Researcher: The target is a MaoC-like domain-containing protein from Paramecium, possibly a single domain of it: MKLRQIQYLFSQYHIGKLFKLERIFTEEDVRNYANLIKDFNPIHLDKQAASQSIFKERVVHGMLSASLFSTLVGTNFPGCIYLEQTINFKAPIFLDEQILAQVLIQDIKHTKGRQILKLNTTIEKMDQKIAVTGQATILIN

The starting design is a 63-residue minibinder: ETLAERIARVAATGKSISFEEGGVRIIIEANKDDPREVRVRIENLDLPEDVAAVLEELREEDQ

In silico complex, binder last:
Amino acid sequence: MKLRQIQYLFSQYHIGKLFKLERIFTEEDVRNYANLIKDFNPIHLDKQAASQSIFKERVVHGMLSASLFSTLVGTNFPGCIYLEQTINFKAPIFLDEQILAQVLIQDIKHTKGRQILKLNTTIEKMDQKIAVTGQATILIN
Amino acid sequence: ETLAERIARVAATGKSISFEEGGVRIIIEANKDDPREVRVRIENLDLPEDVAAVLEELREEDQ
Repeated sequence: MKLRQIQYLFSQYHIGKLFKLERIFTEEDVRNYANLIKDFNPIHLDKQAASQSIFKERVVHGMLSASLFSTLVGTNFPGCIYLEQTINFKAPIFLDEQILAQVLIQDIKHTKGRQILKLNTTIEKMDQKIAVTGQATILIN
Repeated sequence: ETLAERIARVAATGKSISFEEGGVRIIIEANKDDPREVRVRIENLDLPEDVAAVLEELREEDQ
């Protein structure tokens, strides 16, 4: 592979490139997810149980929200292999709340003809309050 | 016990756990400075040695 081809490959993505996804999780989404993974904790589904919780309203499953990172990564780096994901749950996400998931290329390393990308992964609310932080590391062959 | 139930228990108790299942290691840690915050790390276990070394290098750069 020539130097120009290597420079072209790096110009496809670079440190600082940012991918975004807006989402609203509805009651239907949360119910479908609960059925899929068999997590029926009433804080996600039952208004009365949620009102008695520390959150006071029904909350989206934390791992459902974090799955948006997989959507962004899978869509923008097709064929990649997830090596690691760190997820910090900092604030609840409520049903029908608009959120913004973001994936930022933080670093690019090379080994044996493969690329390893370190990605900063965040979810913020409409008021820019951070609900989820973390990092993903992925392998691109 | 589901992953969500384990996360909630770590948040309530402040006691971190780790376990392996299906080729990944899952680590759940409470934030010592704010126990309402929980960190989940999911690590792929069967990595080539050169890939694992780069991953460790990246972890050390965050320290």

How do they meet?

Modeller: The binder's third strand pairs with the target strand running from Leu83 to Phe89. On one side, its first helix lies by target Asp39 and Met63. On the other, its second helix covers target Leu83, Lys109 and Ile116. All structures and outcomes here are computed predictions, untested by experiment.

Researcher: In the second helix, Val51 rests on target Leu83 and Ile116, and Leu58 on target Asp107, Lys109 and Lys118. Would Val51→Arg + Leu58→Phe mature affinity?

Modeller: No, predicted affinity erodes sharply. The mutant has no reliable pose, so its contacts are unknown. Arginine may be too long and polar for that hydrophobic patch, but the two effects can't be separated.

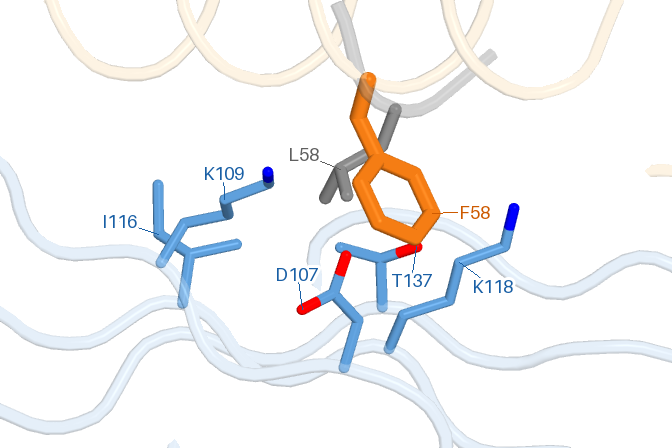
Leu58→Phe, overlaid on the earlier pose near target Asp107, Lys109 and Lys118, with the old side chain gray, the new one orange and target residues blue. These views use one predicted model apiece and draw its polar contacts as dashes; a bond that most other predictions lack is treated as absent in the text.

Researcher: Arg36, in a binder loop, only grazes target Phe89. Is Arg36→Val + Leu58→Trp bad news for binding?

Modeller: Yes, the prediction is bad news. Val36 stays peripheral, while Trp58 hydrogen-bonds to target Asp107 and spreads onto target Ile116, Leu117 and Thr137. Binder Leu55 replaces Leu47 against target Leu83, so the large ring may shift the helix, though either mutation could be responsible.

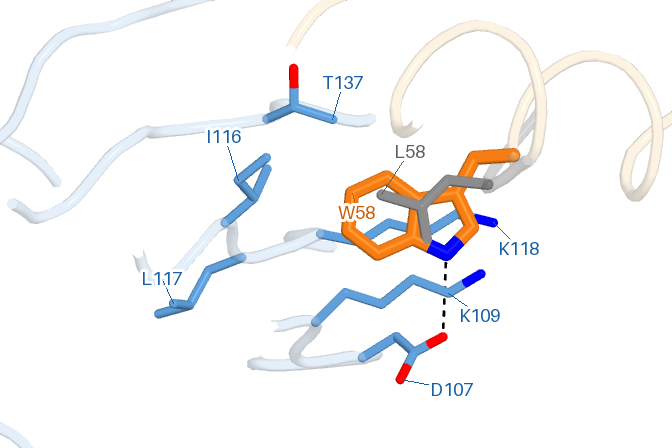
Leu58→Trp among target Asp107, Lys109, Ile116 and Lys118.

Researcher: Ala4 in the first helix touches target Asp39, and Asp62 in the second forms a salt bridge with target Lys118. Any binding benefit from Ala4→Lys + Asp62→Gln?

Modeller: None. It's a large predicted liability, with no trustworthy pose. Glutamine can't keep the salt bridge, and lysine may fit poorly at position 4, but both explanations are conjecture.

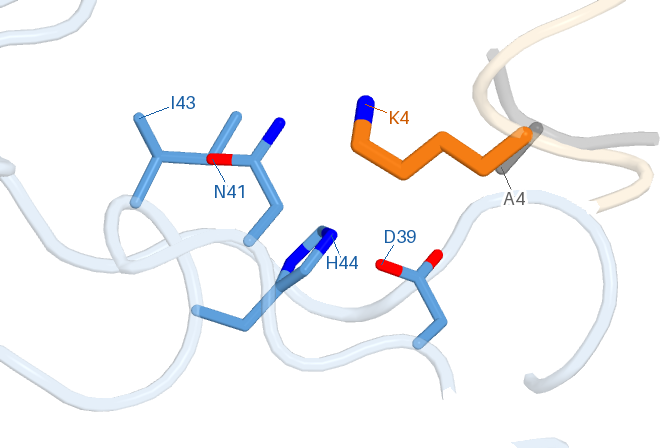
Ala4→Lys near target Asp39, Asn41, Ile43 and His44.

Researcher: Glu61, late in the second helix, pairs with target Lys109 but sits near the like charge of target Asp107. Glu61→Asp: keep or toss?

Modeller: Either, as modelled binding is about the same. The shorter side chain has no lasting contact, so losing an attraction and a repulsion may cancel out. The starting design remains the incumbent.

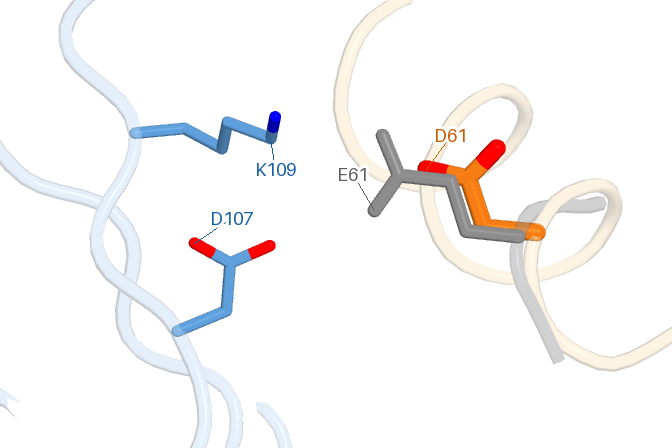
Glu61→Asp beside target Asp107 and Lys109.

Researcher: Arg25, on the binder's second strand, makes no stable target contact. Would Arg25→Leu count as affinity-maturing?

Modeller: No, it erodes computed affinity. Leucine doesn't engage the target either, and although binder Arg41 gains contact with target Thr86, the contacts don't explain the decline.

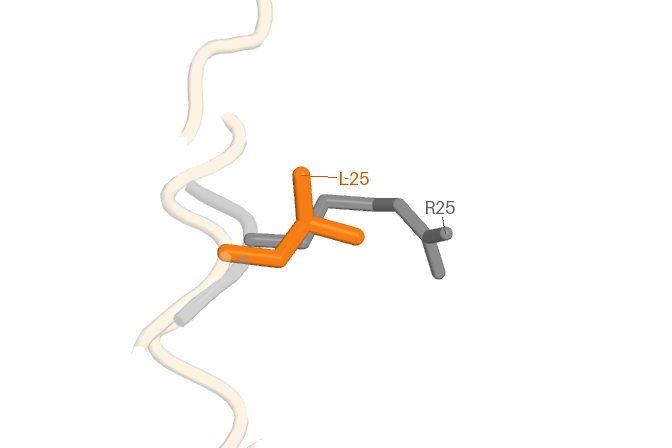
Arg25→Leu, with no target residue close enough to draw.

Researcher: On the pairing strand, Arg39 lies against target Thr86 and Asn88, and Glu43 against target Glu84. Is Arg39→Gln + Glu43→Ile bad news?

Modeller: No, it's good news for predicted binding, and this mutant becomes the incumbent. Gln39 keeps both neighbours and adds a hydrogen bond to target Asn88. Ile43 touches target Glu84 without repelling it. Either gain could outweigh binder Leu58 letting go of target Lys118.

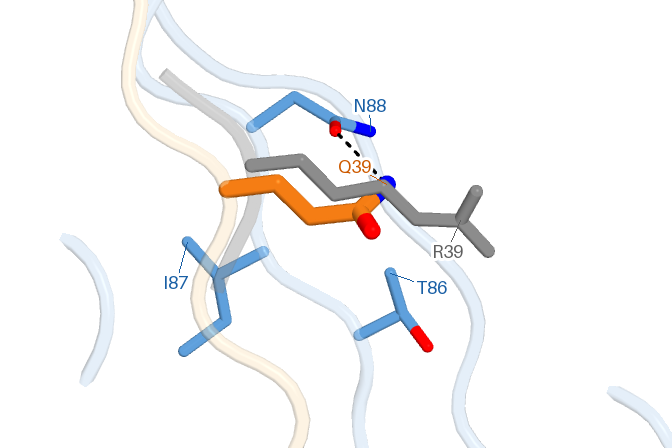
Arg39→Gln across from target Thr86, Ile87 and Asn88.

Researcher: Thr2, just before the first helix, brushes target Ile37 and Lys38. Any benefit from Thr2→Ser?

Modeller: No benefit and no harm are predicted. Serine makes no persistent contact, which suggests that threonine's methyl group adds little. The incumbent keeps Thr2.

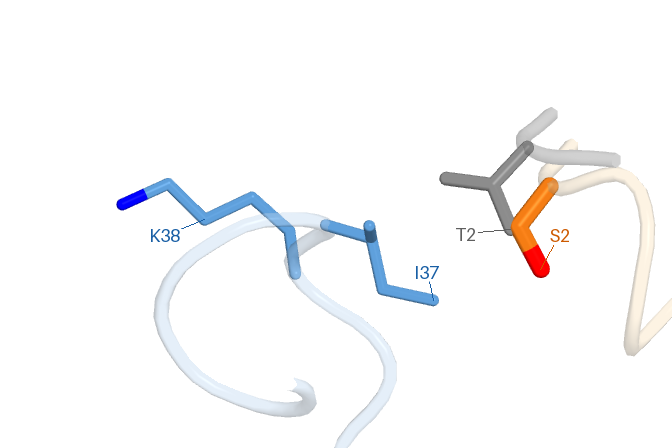
Thr2→Ser near target Ile37 and Lys38.

Researcher: Glu37, in the loop before the pairing strand, forms a salt bridge with target Lys90. Keep or toss Glu37→Tyr?

Modeller: Toss; modelled binding worsens greatly. The ring reaches target Phe55 and the stretch from Phe89 to Pro92, but the salt bridge is gone. Binder Ile7 also loses packing against target Met63, and binder Arg41 against target Glu84. The wider contact apparently can't repay those losses.

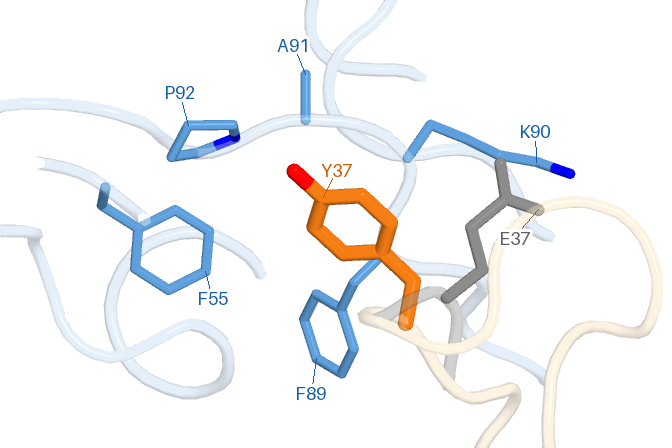
Glu37→Tyr with target Phe55, Phe89, Lys90 and Pro92.

Researcher: Binder Ala4 still rests against target Asp39. Would Ala4→Asp mature affinity?

Modeller: Yes, predicted affinity matures, and Asp4 joins the incumbent. It nestles against target His61 and Met63 and hydrogen-bonds to the backbone of target Gly62 and Met63. Those two begin a helix, where free backbone NH groups typically welcome a carboxylate. Binder Ile7 also reaches target Phe89. Together these gains probably outweigh having binder Asp4 and Glu5 near the negative charge of target Asp39.

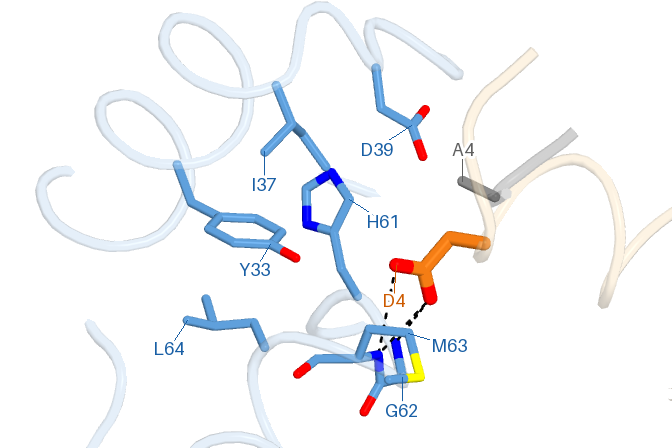
Ala4→Asp with target Asp39, His61, Gly62 and Met63.

Researcher: Binder Glu37 leans on and pairs with target Lys90, while Gln39 hydrogen-bonds to target Asn88. Is Glu37→Asp + Gln39→Ala bad news?

Modeller: Yes, binding is expected to suffer. Asp37 keeps the salt bridge but not the packing, Ala39 loses the hydrogen bond, and binder Val40 comes off target Phe89. The shorter side chains together seem to loosen this end of the strand.

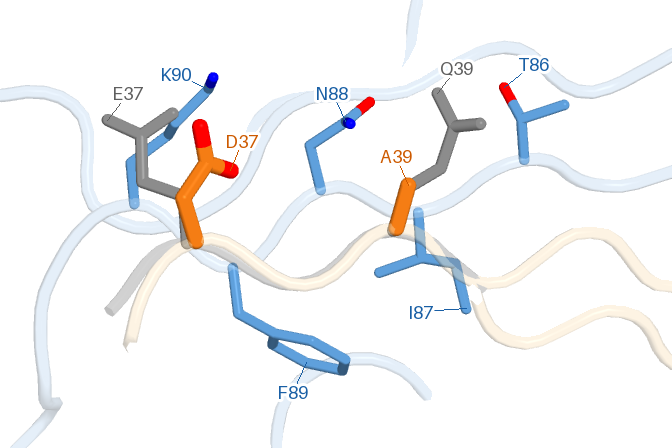
Glu37→Asp + Gln39→Ala along target Thr86 to Lys90.

Researcher: In the incumbent, Thr2 now hydrogen-bonds to target Asp39, and Glu5 lies against that same acid. Any benefit from Thr2→Ser + Glu5→Gln?

Modeller: Yes, a predicted benefit, and both carry forward. Ser2 keeps the hydrogen bond, and Gln5 keeps the contact without the negative charge. Relief of repulsion is the likelier cause, since Thr2→Ser alone is neutral, though that comparison lacks Asp4.

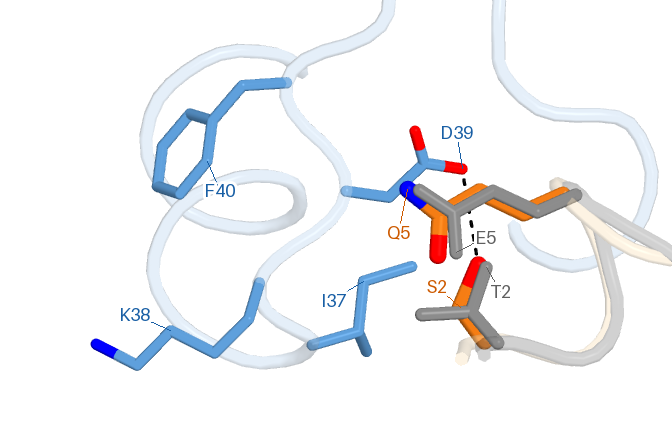
Thr2→Ser + Glu5→Gln around target Lys38 and Asp39.

Researcher: Binder Asp4 holds the backbone of target Gly62 and Met63, and Arg41 on the pairing strand bridges to target Glu84. Asp4→His + Arg41→Leu: keep or toss?

Modeller: Toss; computed binding falls steeply. His4 adds contact with target Tyr33 and Ile37 but loses the bond to target Gly62, and binder Ser2 and Gln5 release target Asp39. Leu41 touches target Glu84 and Thr86 with no salt bridge. Packing seems a poor substitute for these polar bonds, though neither mutation is isolated.

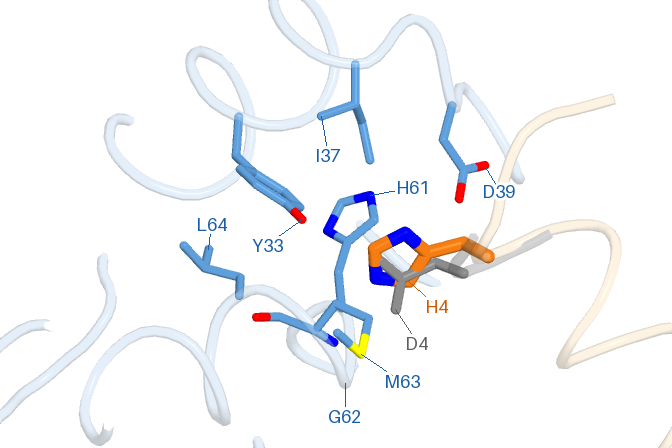
Asp4→His among target Tyr33, Ile37, His61 and Met63.

Researcher: Binder Val51 sits against target Leu83, Ile116 and Leu139. Would Val51→Ile be an affinity-maturing change?

Modeller: No, modelled affinity erodes. Of those neighbours, isoleucine keeps only Leu139. Binder Asp50 loses its hydrogen bond to target Thr111, and binder Val54 leaves target Lys109. One extra carbon may be enough to nudge the helix out of place.

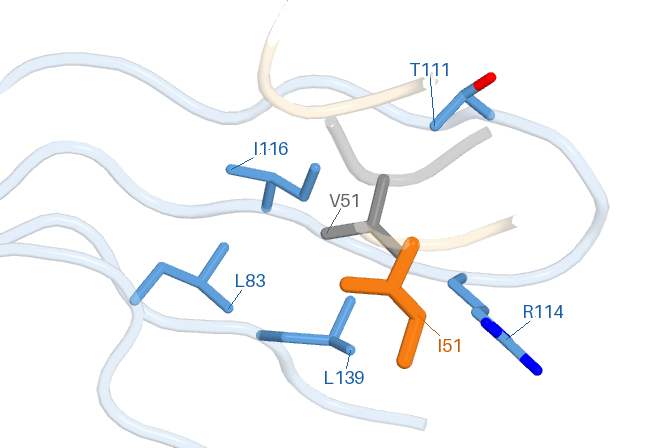
Val51→Ile beside target Leu83, Ile116 and Leu139.

Researcher: Binder Ser2 bonds to target Asp39, and Asp4 to the start of the target helix. Is Ser2→Asp + Asp4→Ala bad news?

Modeller: Yes, very bad news for predicted binding. Those hydrogen bonds vanish, Ala4 falls back onto target Asp39, and Asp2 only skims that region. Binder Gln5 and Ile7 lose contacts too. Undoing the favorable Ala4→Asp probably matters, and an acid at position 2 may add repulsion.

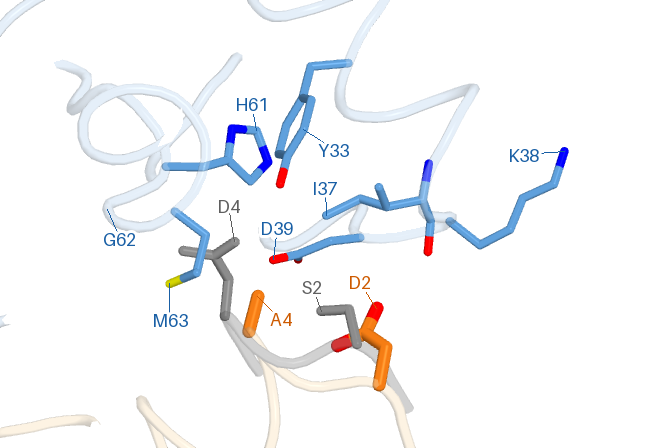
Ser2→Asp + Asp4→Ala near target Asp39, Gly62 and Met63.

Researcher: Back to binder Val51, on target Leu83, Ile116 and Leu139. Any benefit from Val51→Met?

Modeller: None; it's a predicted liability. Methionine touches target Arg114 and Leu139 but leaves the other two, and binder Asp50 and Val54 lose the same contacts as with isoleucine. Binder Leu55 and Leu58 gain packing, apparently too little. Flexible or branched, a larger side chain seems unwelcome here.

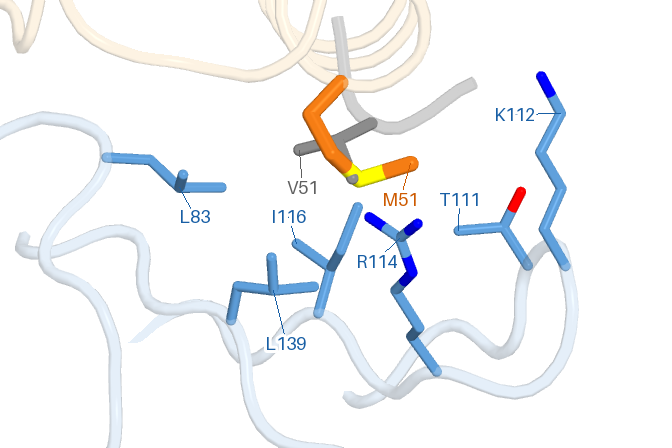
Val51→Met with target Leu83, Arg114, Ile116 and Leu139.

Researcher: In the incumbent's second helix, Leu55 contacts target Glu84 and Thr137, and Leu58 contacts target Lys109. Keep or toss Leu55→Ser + Leu58→Tyr?

Modeller: Toss; binding is predicted to worsen. Ser55 touches target Leu83 instead, and Tyr58 adds target Ile116 and Lys118. Binder Asp50 loses contacts with target Thr111 and Lys112, and binder Gln39 with target Thr86. Moving bulk along the helix may tilt it, but each mutation's share is unknown.

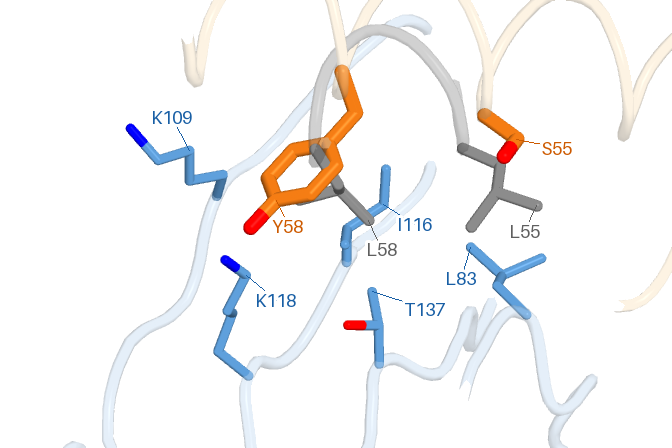
Leu55→Ser + Leu58→Tyr near target Leu83, Lys109, Ile116 and Lys118, with the old binder overlaid on the new pose.

Researcher: Which design comes out best overall?

Modeller: The incumbent, carrying Thr2→Ser + Ala4→Asp + Glu5→Gln + Arg39→Gln + Glu43→Ile. It has a confidently modelled interface and is predicted to bind far better than the start: ESLDQRIARVAATGKSISFEEGGVRIIIEANKDDPREVQVRIINLDLPEDVAAVLEELREEDQ

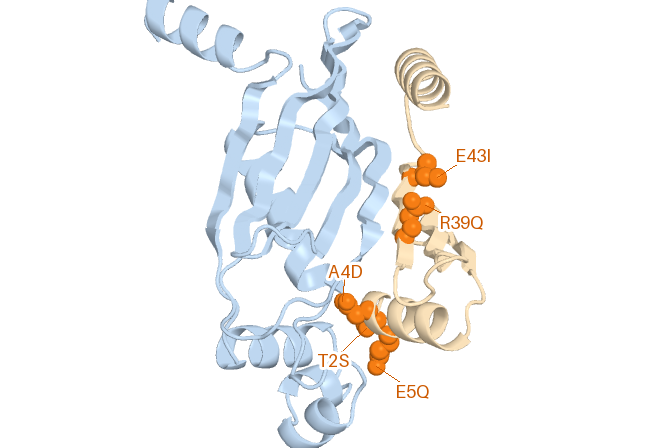
The final complex, with the target pale blue, the binder pale orange and the mutated side chains as orange spheres.

Researcher: What does this target want from a binder?

Modeller: The predictions favor backbone pairing through binder residues 38, 40, 42 and 44, with side chains matched to their neighbours. That means Glu37 for target Lys90, Gln39 for target Asn88, and Arg41 and an uncharged Ile43 beside target Glu84.

Around the first helix, they favor Asp4 accepting hydrogen bonds from target Gly62 and Met63, neutral polar residues at positions 2 and 5 beside target Asp39, and hydrophobic Leu3 and Ile7 on target Met63.

The second helix fares best with a compact Val51 and its original Leu55 and Leu58, while Asp50, Arg59 and Asp62 pair with target Arg114, Glu84 and Lys118 respectively. The predictions argue against enlarging position 51, putting leucine at position 25, and trading polar bonds for bulk. Every mutant with an aromatic ring at 4, 37 or 58 does worse, though most carry a second mutation, so touching more of the target is no guarantee of better predicted binding.